User: Which surface of the cyanobacterial ribonuclease VapC does this nanobody cover?

Target: MRYVYDTNIFIYYLADEPTVNSLFTEKFLNLHEVLISPIIRMELLSFVGLEKQEEQAIKDLLSQFYSVPLLREIEEQTIQLRRQYKIKLPDAIIAATALHKDAVLVTRNSNDFQGIAGLKIENPFVN

Starting binder: EVQLLESGGGLVQPGGSLRLSCAASGFTLEEFPMSWVRQAPGKGPEWVSGIFGSLGNTYYADSVKGRFTISRDNSKNTLYLQMNSLRAEDTAVYYCARGSFRVVSGDPKYRGQGTLVTVSS

The predicted pose of the binder on its target:
């Protein structure tokens, strides 16, 4: 199975929220292809006031995942999503990445992506 | 000197509400990620809620989502936790802490002394 994790999934994992723990096990990550966007790294590392240990934990965590480049095809899809839906630019890039890779988007904010044609969404905080 | 002072705890019946406050001094609260952490008697600390990121996005543990609301008043340099629909399981000492991640496992440098919330009939 191919997945793209939204930024909030990493935030909850780093905050020790158990609901997302199974998404980060070695077994799960070896069984599935889990992808990220460069937007994830940018959002997580741009928090003002990060402590050194927090910054290092983010870097170590994200080093495990392939970051899908912002290819021209993803840029074009992002533009179309922004024109068709009320969606913020970072969310549009993440959605376009999932569409481009035919991946399931994993997020707690599933309502922000509802109605986007062809986008598969899983929210680990709901059944 | 950085200081965090929690208040607003007390005894409340199940289903009741409380609002906790965390007065910050020595830094501008809105410039840093802030969290609420709780510790029930005989248990380890549990992250409850945070307000992080450049836009002040809010995040909640699954156990409190929909019942608790984190907020801040930048003019008073104060963080709040509105706790509604309280349950016996919410009984704990509540702390505010400066930090977005690892405020539980990382033993944050800046946290308050805590305020006790007891939910009992």
């Amino acid at each position: 199975m191919r997945y793209v994790y939204d930024t909030n999934i990493f935030i909850y994992y780093l905050a020790d929220e158990p609901t997302v723990n199974s998404l980060f096990t070695e077994k799960f990550l070896n069984l599935h292809e889990v992808l990220i966007s460069p937007i994830i790294r940018m959002e997580l590392l741009s928090f003002v006031g990060l402590e050194k240990q927090e910054e290092q934990a983010i870097k170590d965590l994200l080093s495990q995942f392939y970051s899908v480049p912002l290819l021209r095809e993803i840029e074009e899809q992002t533009i179309q999503l922004r024109r068709q839906y009320k969606i913020k630019l970072p969310d549009a890039i993440i959605a376009a990445t999932a569409l481009h890779k035919d991946a399931v988007l994993v997020t707690r904010n599933s309502n922000d992506f509802q109605g986007i044609a062809g986008l598969k969404i899983e929210n680990p905080f709901v059944n | 000197e950085v200081q965090l002072l929690e208040s607003g705890g007390g005894l409340v019946q199940p289903g009741g509400s409380l609002r906790l406050s965390c007065a910050a001094s020595g830094f501008t609260l809105e410039e840093f990620p802030m969290s609420w952490v709780r510790q029930a008697p005989g248990k380890g600390p549990e992250w409850v809620s945070g307000i992080f990121g450049s836009l002040g996005n809010t995040y909640y543990a699954d156990s409190v989502k929909g019942r608790f609301t984190i907020s801040r008043d930048n003019s008073k340099n104060t963080l709040y936790l509105q706790m509604n629909s309280l349950r016996a399981e919410d009984t704990a000492v509540y702390y505010c802490a400066r930090g977005s991640f690892r405020v539980v496992s990382g033993d944050p440098k800046y946290r308050g002394q805590g305020t006790l919330v007891t939910v009992s009939s």

Advisor: It covers helical patches around target Ile11 and Glu54, the loop from Phe47 to Leu50, and an edge at Arg108 and Phe125. Numbering runs sequentially along each chain, without an antibody scheme. All structures and binding outcomes here are predicted, not measured. Each round mutates the baseline, the best binder so far.

User: With leucine in place of Glu31 and isoleucine in place of Tyr59, is the binder less sticky?

Advisor: Yes, it is predicted to be far less sticky. In the baseline, CDR1's Glu31 grazes target Val48, while CDR2's Tyr59 rests against target Ile11 and Tyr12. Isoleucine may cover that helix less well than a ring, but the variant has no reliable pose to inspect.

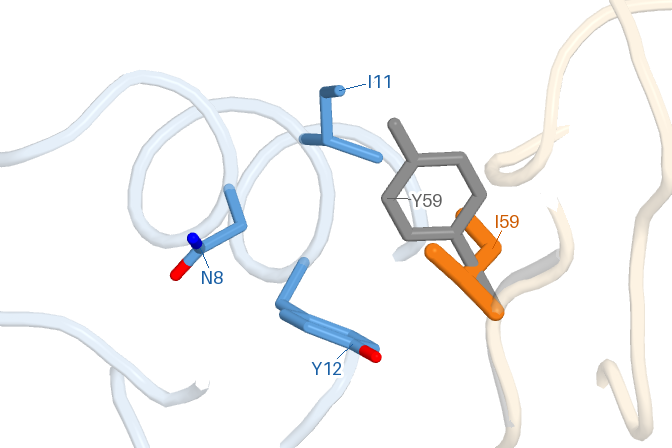
Isoleucine (orange) in place of Tyr59 (gray), overlaid on the baseline pose beside target Asn8, Ile11 and Tyr12 (blue). In every panel, a dashed line is a polar contact in that particular model; the text goes by what most predictions agree on, which may be fewer bonds.

User: Assess whether proline in place of Ser54, with tryptophan in place of Phe101, damages binding.

Advisor: It doesn't; predicted binding improves greatly, and both mutations enter the baseline. In CDR2, Ser54 has no stable contact, whereas proline brushes target Ser46 and Phe47 and may stiffen the loop. In CDR3, Phe101 nestles among target Ile11, Leu14, Phe47, Leu50, Glu54 and Ile58; tryptophan lies against Ala15 instead.

Binder Pro33, Trp47 and Ser100 gain contact with target Phe47, Glu17 and Leu14 respectively, while backbone hydrogen bonds from binder positions 62 and 101 to target Glu17 and Glu54 disappear. The interface seems to resettle, and neither mutation can take sole credit.

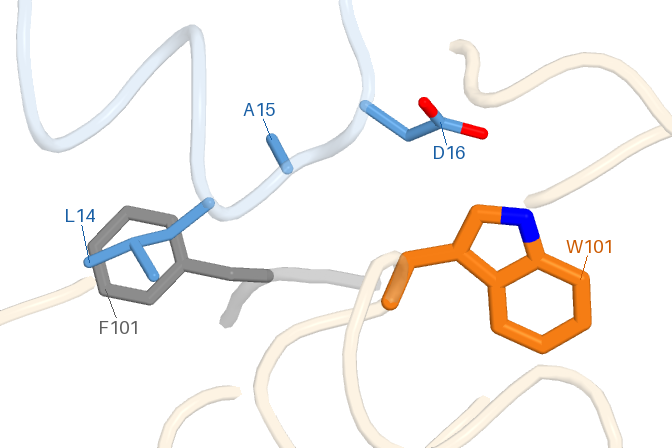
Tryptophan in place of Phe101, overlaid near target Leu14, Ala15 and Asp16.

User: Does affinity improve with tyrosine in place of Glu30 and lysine in place of Arg102?

Advisor: No, predicted affinity drops sharply. CDR3's Arg102 lies along target Tyr13, Leu14 and Asp16, forming a salt bridge with the aspartate. Lysine preserves this but loses hydrogen bonds to target Asn21 and the Tyr13 backbone, suggesting that arginine's branched tip matters beyond its charge. However, binder position 30 also loses its light touch on target Phe47, and binder Tyr110 its hydrogen bond to target Glu51.

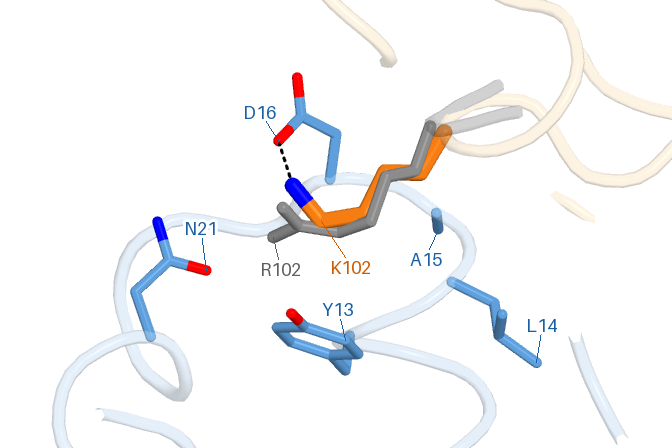
Lysine in place of Arg102, near target Tyr13, Asp16 and Asn21.

User: Is the binder less sticky with methionine in place of Glu31 and tryptophan in place of Arg102?

Advisor: Yes, much less sticky in the prediction. No convincing complex emerges. Baseline Glu31 bonds to target Gly49 through backbone atoms, which methionine also has, so the likelier cost is tryptophan's inability to form a salt bridge with target Asp16.

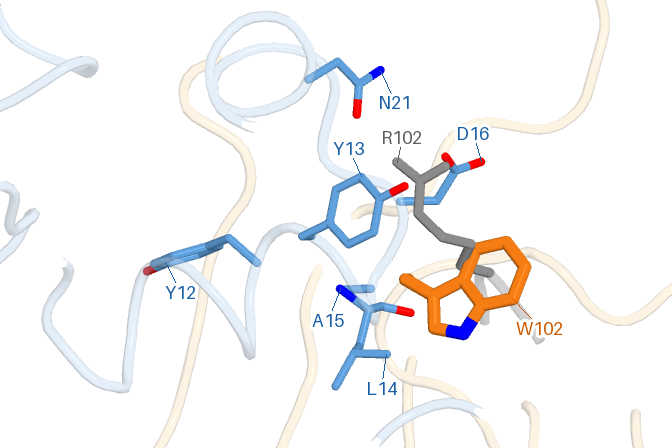
Tryptophan in place of Arg102, overlaid near target Tyr13, Asp16 and Asn21.

User: Assess whether leucine in place of Pro54, with leucine in place of Tyr59, damages binding.

Advisor: It does; modelled binding suffers badly. The binder gives up proline's rigidity beside target Phe47 and the ring that covers target Asn8, Ile11 and Tyr12. Either could matter, and where the leucines settle is uncertain.

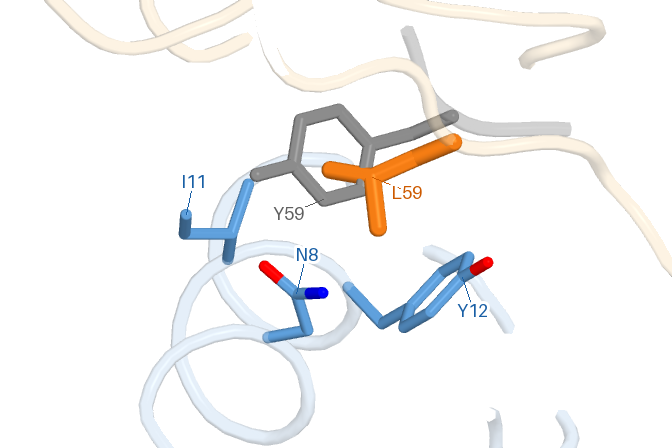
Leucine in place of Tyr59, beside target Asn8, Ile11 and Tyr12.

User: Do phenylalanine in place of Glu30 and methionine in place of Tyr59 improve affinity?

Advisor: No, computed affinity falls steeply. The variant cannot be placed reliably. Binder Glu30 only skims target Phe47, so suspicion falls more on trading Tyr59's flat ring for a flexible chain.

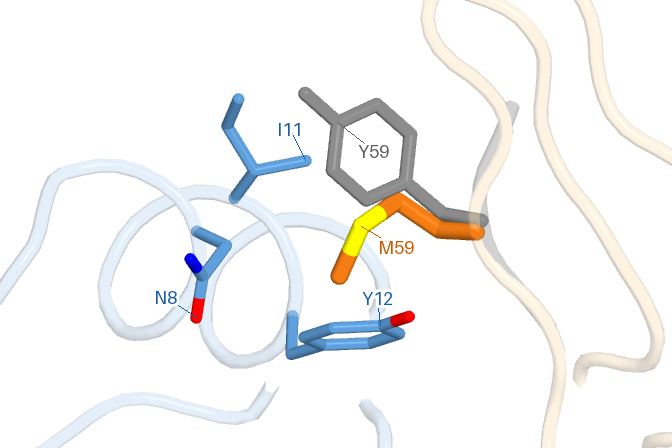
Methionine in place of Tyr59, overlaid beside target Asn8, Ile11 and Tyr12.

User: With asparagine in place of Glu31 and phenylalanine in place of Tyr59, does stickiness decline?

Advisor: Yes, predicted stickiness declines, though not drastically. Asparagine keeps the backbone bond to target Gly49. Phenylalanine still meets target Ile11 and Tyr12 but no longer Asn8, so tyrosine's hydroxyl may help beside that polar residue. Losing binder Glu31's charge could also contribute.

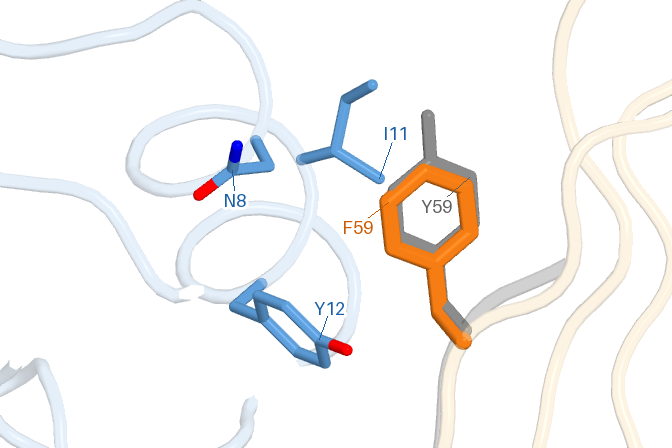
Phenylalanine in place of Tyr59, beside target Asn8, Ile11 and Tyr12.

User: Assess whether leucine in place of Phe32, with tryptophan in place of Val103, harms binding.

Advisor: It does; binding is expected to suffer heavily. CDR1's Phe32 lies over target Gly49, and CDR3's Val103 against target Gln53 and Glu54. Tryptophan may crowd that helix, or leucine cover the glycine poorly, but no dependable pose settles it.

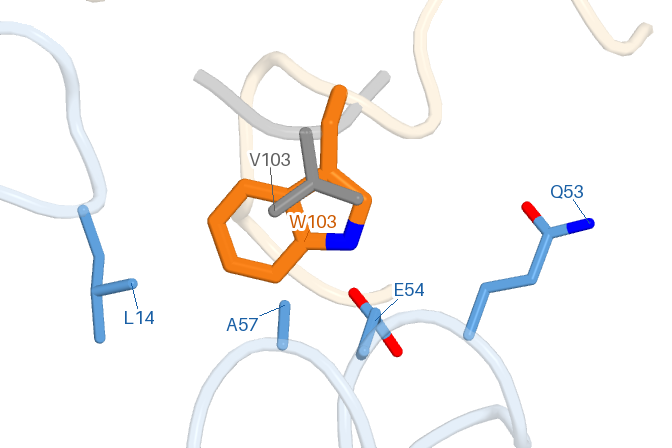
Tryptophan in place of Val103, near target Gln53, Glu54 and Ala57.

User: Does affinity rise with tyrosine in place of Phe32 and isoleucine in place of Trp101?

Advisor: No, predicted affinity is far lower. The new contacts are unresolved. Tyrosine adds a hydroxyl to the ring over target Gly49, while isoleucine removes the broad ring on target Ala15, which may also support CDR3's shape.

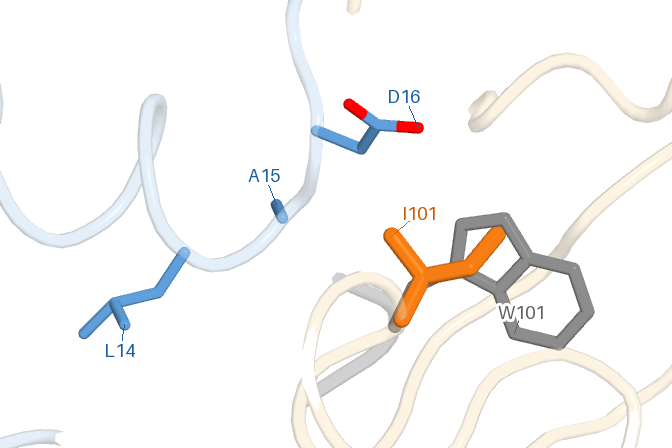
Isoleucine in place of Trp101, near target Leu14, Ala15 and Asp16.

User: Is the binder less sticky with phenylalanine in place of Gly53 and glutamate in place of Val103?

Advisor: Yes, far less, by prediction. Binder Gly53 just reaches target Phe47, perhaps leaving no room for a ring, and glutamate could be repelled by target Glu54. Without a trustworthy pose, both remain inferences.

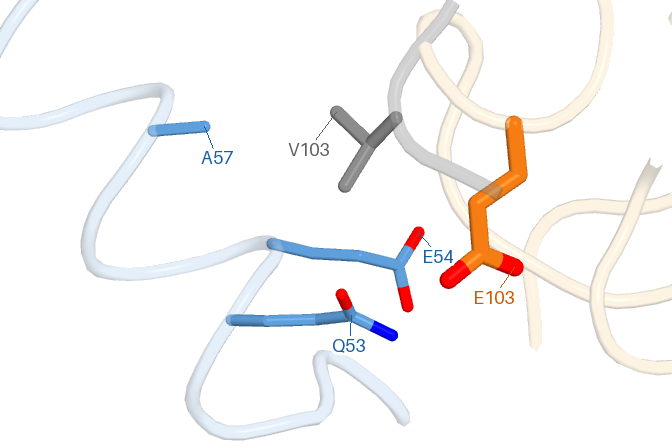
Glutamate in place of Val103, overlaid near target Gln53, Glu54 and Ala57.

User: Assess whether threonine in place of Gly53, with tyrosine in place of Arg102, damages binding.

Advisor: It does; computed binding suffers severely. The binder finds no clear placement. Threonine may restrict a CDR2 shape that glycine permits, and neutral tyrosine cannot reproduce arginine's charge pairing with target Asp16.

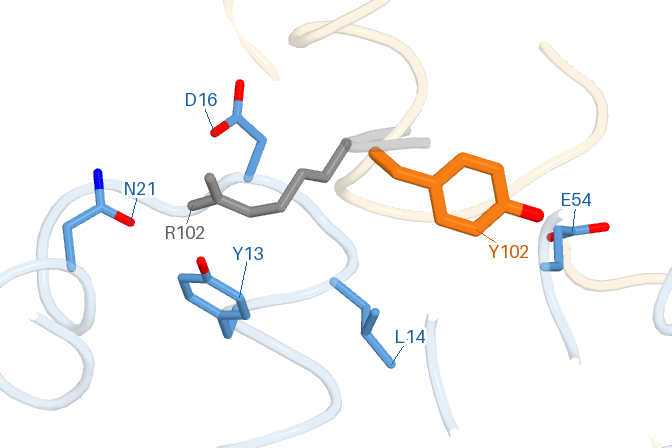
Tyrosine in place of Arg102, overlaid near target Tyr13, Asp16 and Asn21.

User: Do tryptophan in place of Ser100 and proline in place of Arg102 improve affinity?

Advisor: No, modelled affinity plunges. Binder Ser100 touches target Leu14 and hydrogen-bonds to Glu54, in a space possibly too small for tryptophan. Proline lacks both arginine's charge and its backbone NH, and may bend CDR3. The resulting arrangement is uncertain.

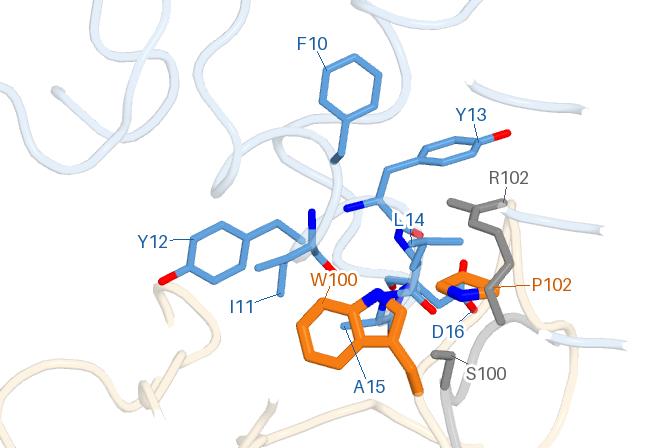
Tryptophan in place of Ser100 and proline in place of Arg102, overlaid along target Phe10 to Asp16.

User: With proline in place of Gly53 and serine in place of Pro54, is the binder less sticky?

Advisor: Yes, predicted stickiness is much lower. Both baseline residues only graze the target around Phe47, and the variant has no credible pose, so contacts explain little. Shifting the proline may distort CDR2.

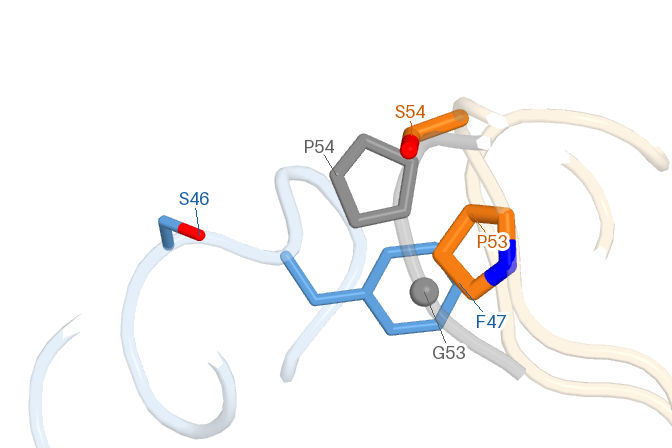
Proline in place of Gly53 and serine in place of Pro54, overlaid near target Ser46 and Phe47.

User: Assess whether tyrosine in place of Arg102, with aspartate in place of Tyr110, hurts binding.

Advisor: It does; predicted binding weakens greatly. No well-defined complex results. Besides removing the partner of target Asp16, the pair replaces a CDR3 tyrosine that hydrogen-bonds to target Glu51 with a negative charge that may repel it.

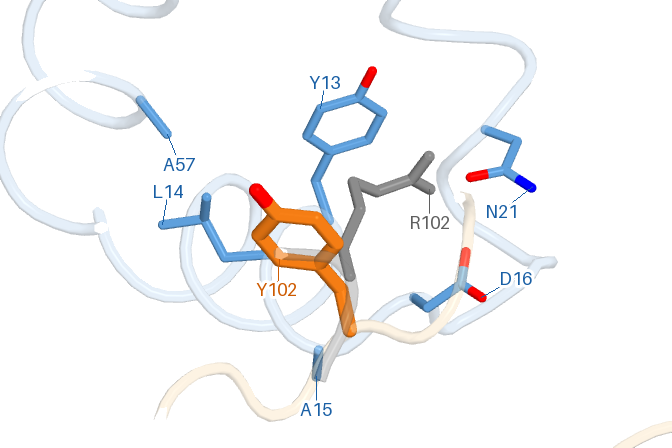
Tyrosine in place of Arg102, overlaid near target Leu14, Asp16 and Asn21.

User: Does affinity improve with tyrosine in place of Phe32 and glycine in place of Ser100?

Advisor: No, expected affinity drops a long way. Glycine removes serine's side chain beside target Leu14 and Glu54 and may loosen CDR3, while tyrosine may fit poorly at target Gly49. The pose is too uncertain to distinguish these.

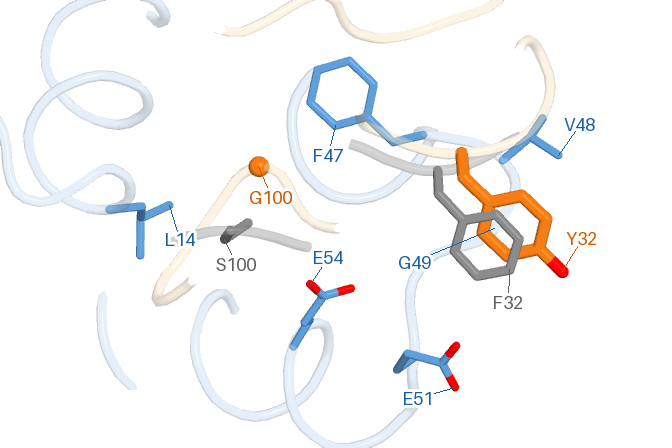
Tyrosine in place of Phe32 and glycine in place of Ser100, near target Leu14, Gly49 and Glu54.

User: Is the binder less sticky with histidine in place of Phe32 and leucine in place of Ser100?

Advisor: No, it is predicted to be stickier, and both mutations join the baseline. Histidine keeps a ring over target Gly49 and adds a hydrogen bond to its backbone, which phenylalanine's ring cannot offer. Leucine gives up serine's side-chain bond to target Glu54 but retains the backbone one, and fits among target Leu14, Leu50, Glu54 and Ile58. Filling that largely hydrophobic hollow plausibly helps, though the mutations' effects cannot be separated.

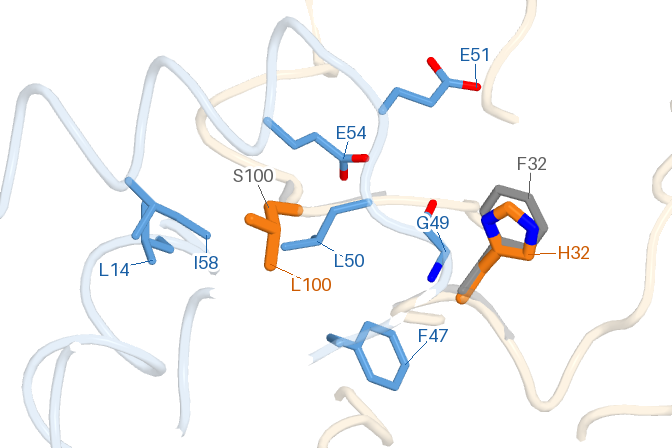
Histidine in place of Phe32 and leucine in place of Ser100, near target Leu14, Gly49, Leu50, Glu54 and Ile58.

User: Assess whether tyrosine in place of His32, with proline in place of Arg102, damages binding.

Advisor: It does; modelled binding suffers greatly. Tyrosine still covers target Gly49 but loses the hydrogen bond, and proline keeps none of arginine's contacts. Binder Glu31 loses its bond to target Gly49, and binder Trp47 and Leu100 stop pressing against target Glu17 and Glu54 respectively. A new backbone bond from binder Tyr60 to target Tyr12 apparently cannot compensate.

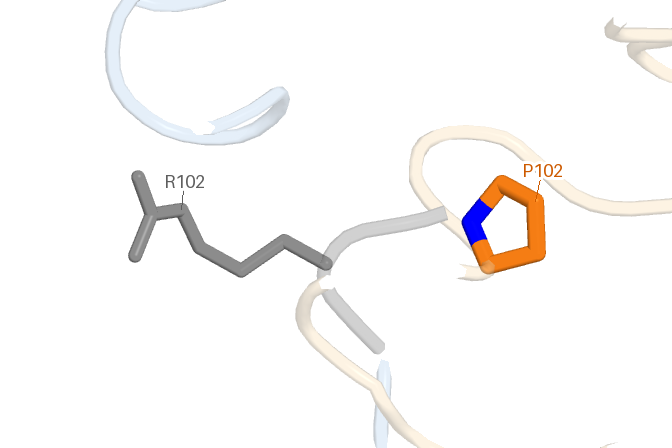
Proline in place of Arg102, overlaid with no target residue close enough to draw.

User: Which design ranks highest overall?

Advisor: The one carrying His32, Pro54, Leu100 and Trp101, which is predicted to bind far better than the start and has a confidently modelled interface.

Final binder: EVQLLESGGGLVQPGGSLRLSCAASGFTLEEHPMSWVRQAPGKGPEWVSGIFGPLGNTYYADSVKGRFTISRDNSKNTLYLQMNSLRAEDTAVYYCARGLWRVVSGDPKYRGQGTLVTVSS

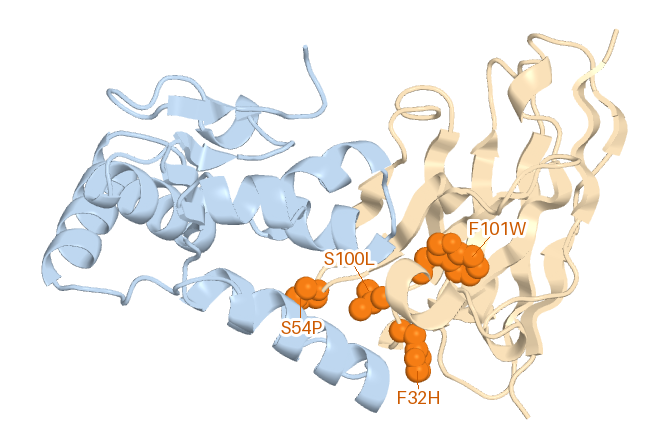
The whole final complex, with the target pale blue, the binder pale orange and side chains that differ from the start as orange spheres.

User: What does this target want from a binder?

Advisor: In CDR3, the predictions favor a medium-sized hydrophobic residue, Leu100, in the hollow by target Leu14 and Ile58, and Trp101's broad ring on target Ala15. Binder Arg102 supplies charge and hydrogen bonds around target Asp16, compact Val103 lies against the helix, and Arg98 and Tyr110 engage target Glu51.

Elsewhere in the binder, they favor a small hydrogen-bonding ring, His32, at target Gly49, glycine then proline at positions 53 and 54, and Tyr59 over target Ile11 and Tyr12. Binder Trp47, Phe52 and Asp62 also carry contacts, but are never varied.

The predictions discourage replacing binder Arg102 or Tyr59, even with close relatives. They also disfavor tyrosine at 32, glycine or tryptophan at 100, bulk at 103, and acidic side chains facing target Glu51 or Glu54. Because every mutation comes paired with another, each single-position preference remains an inference.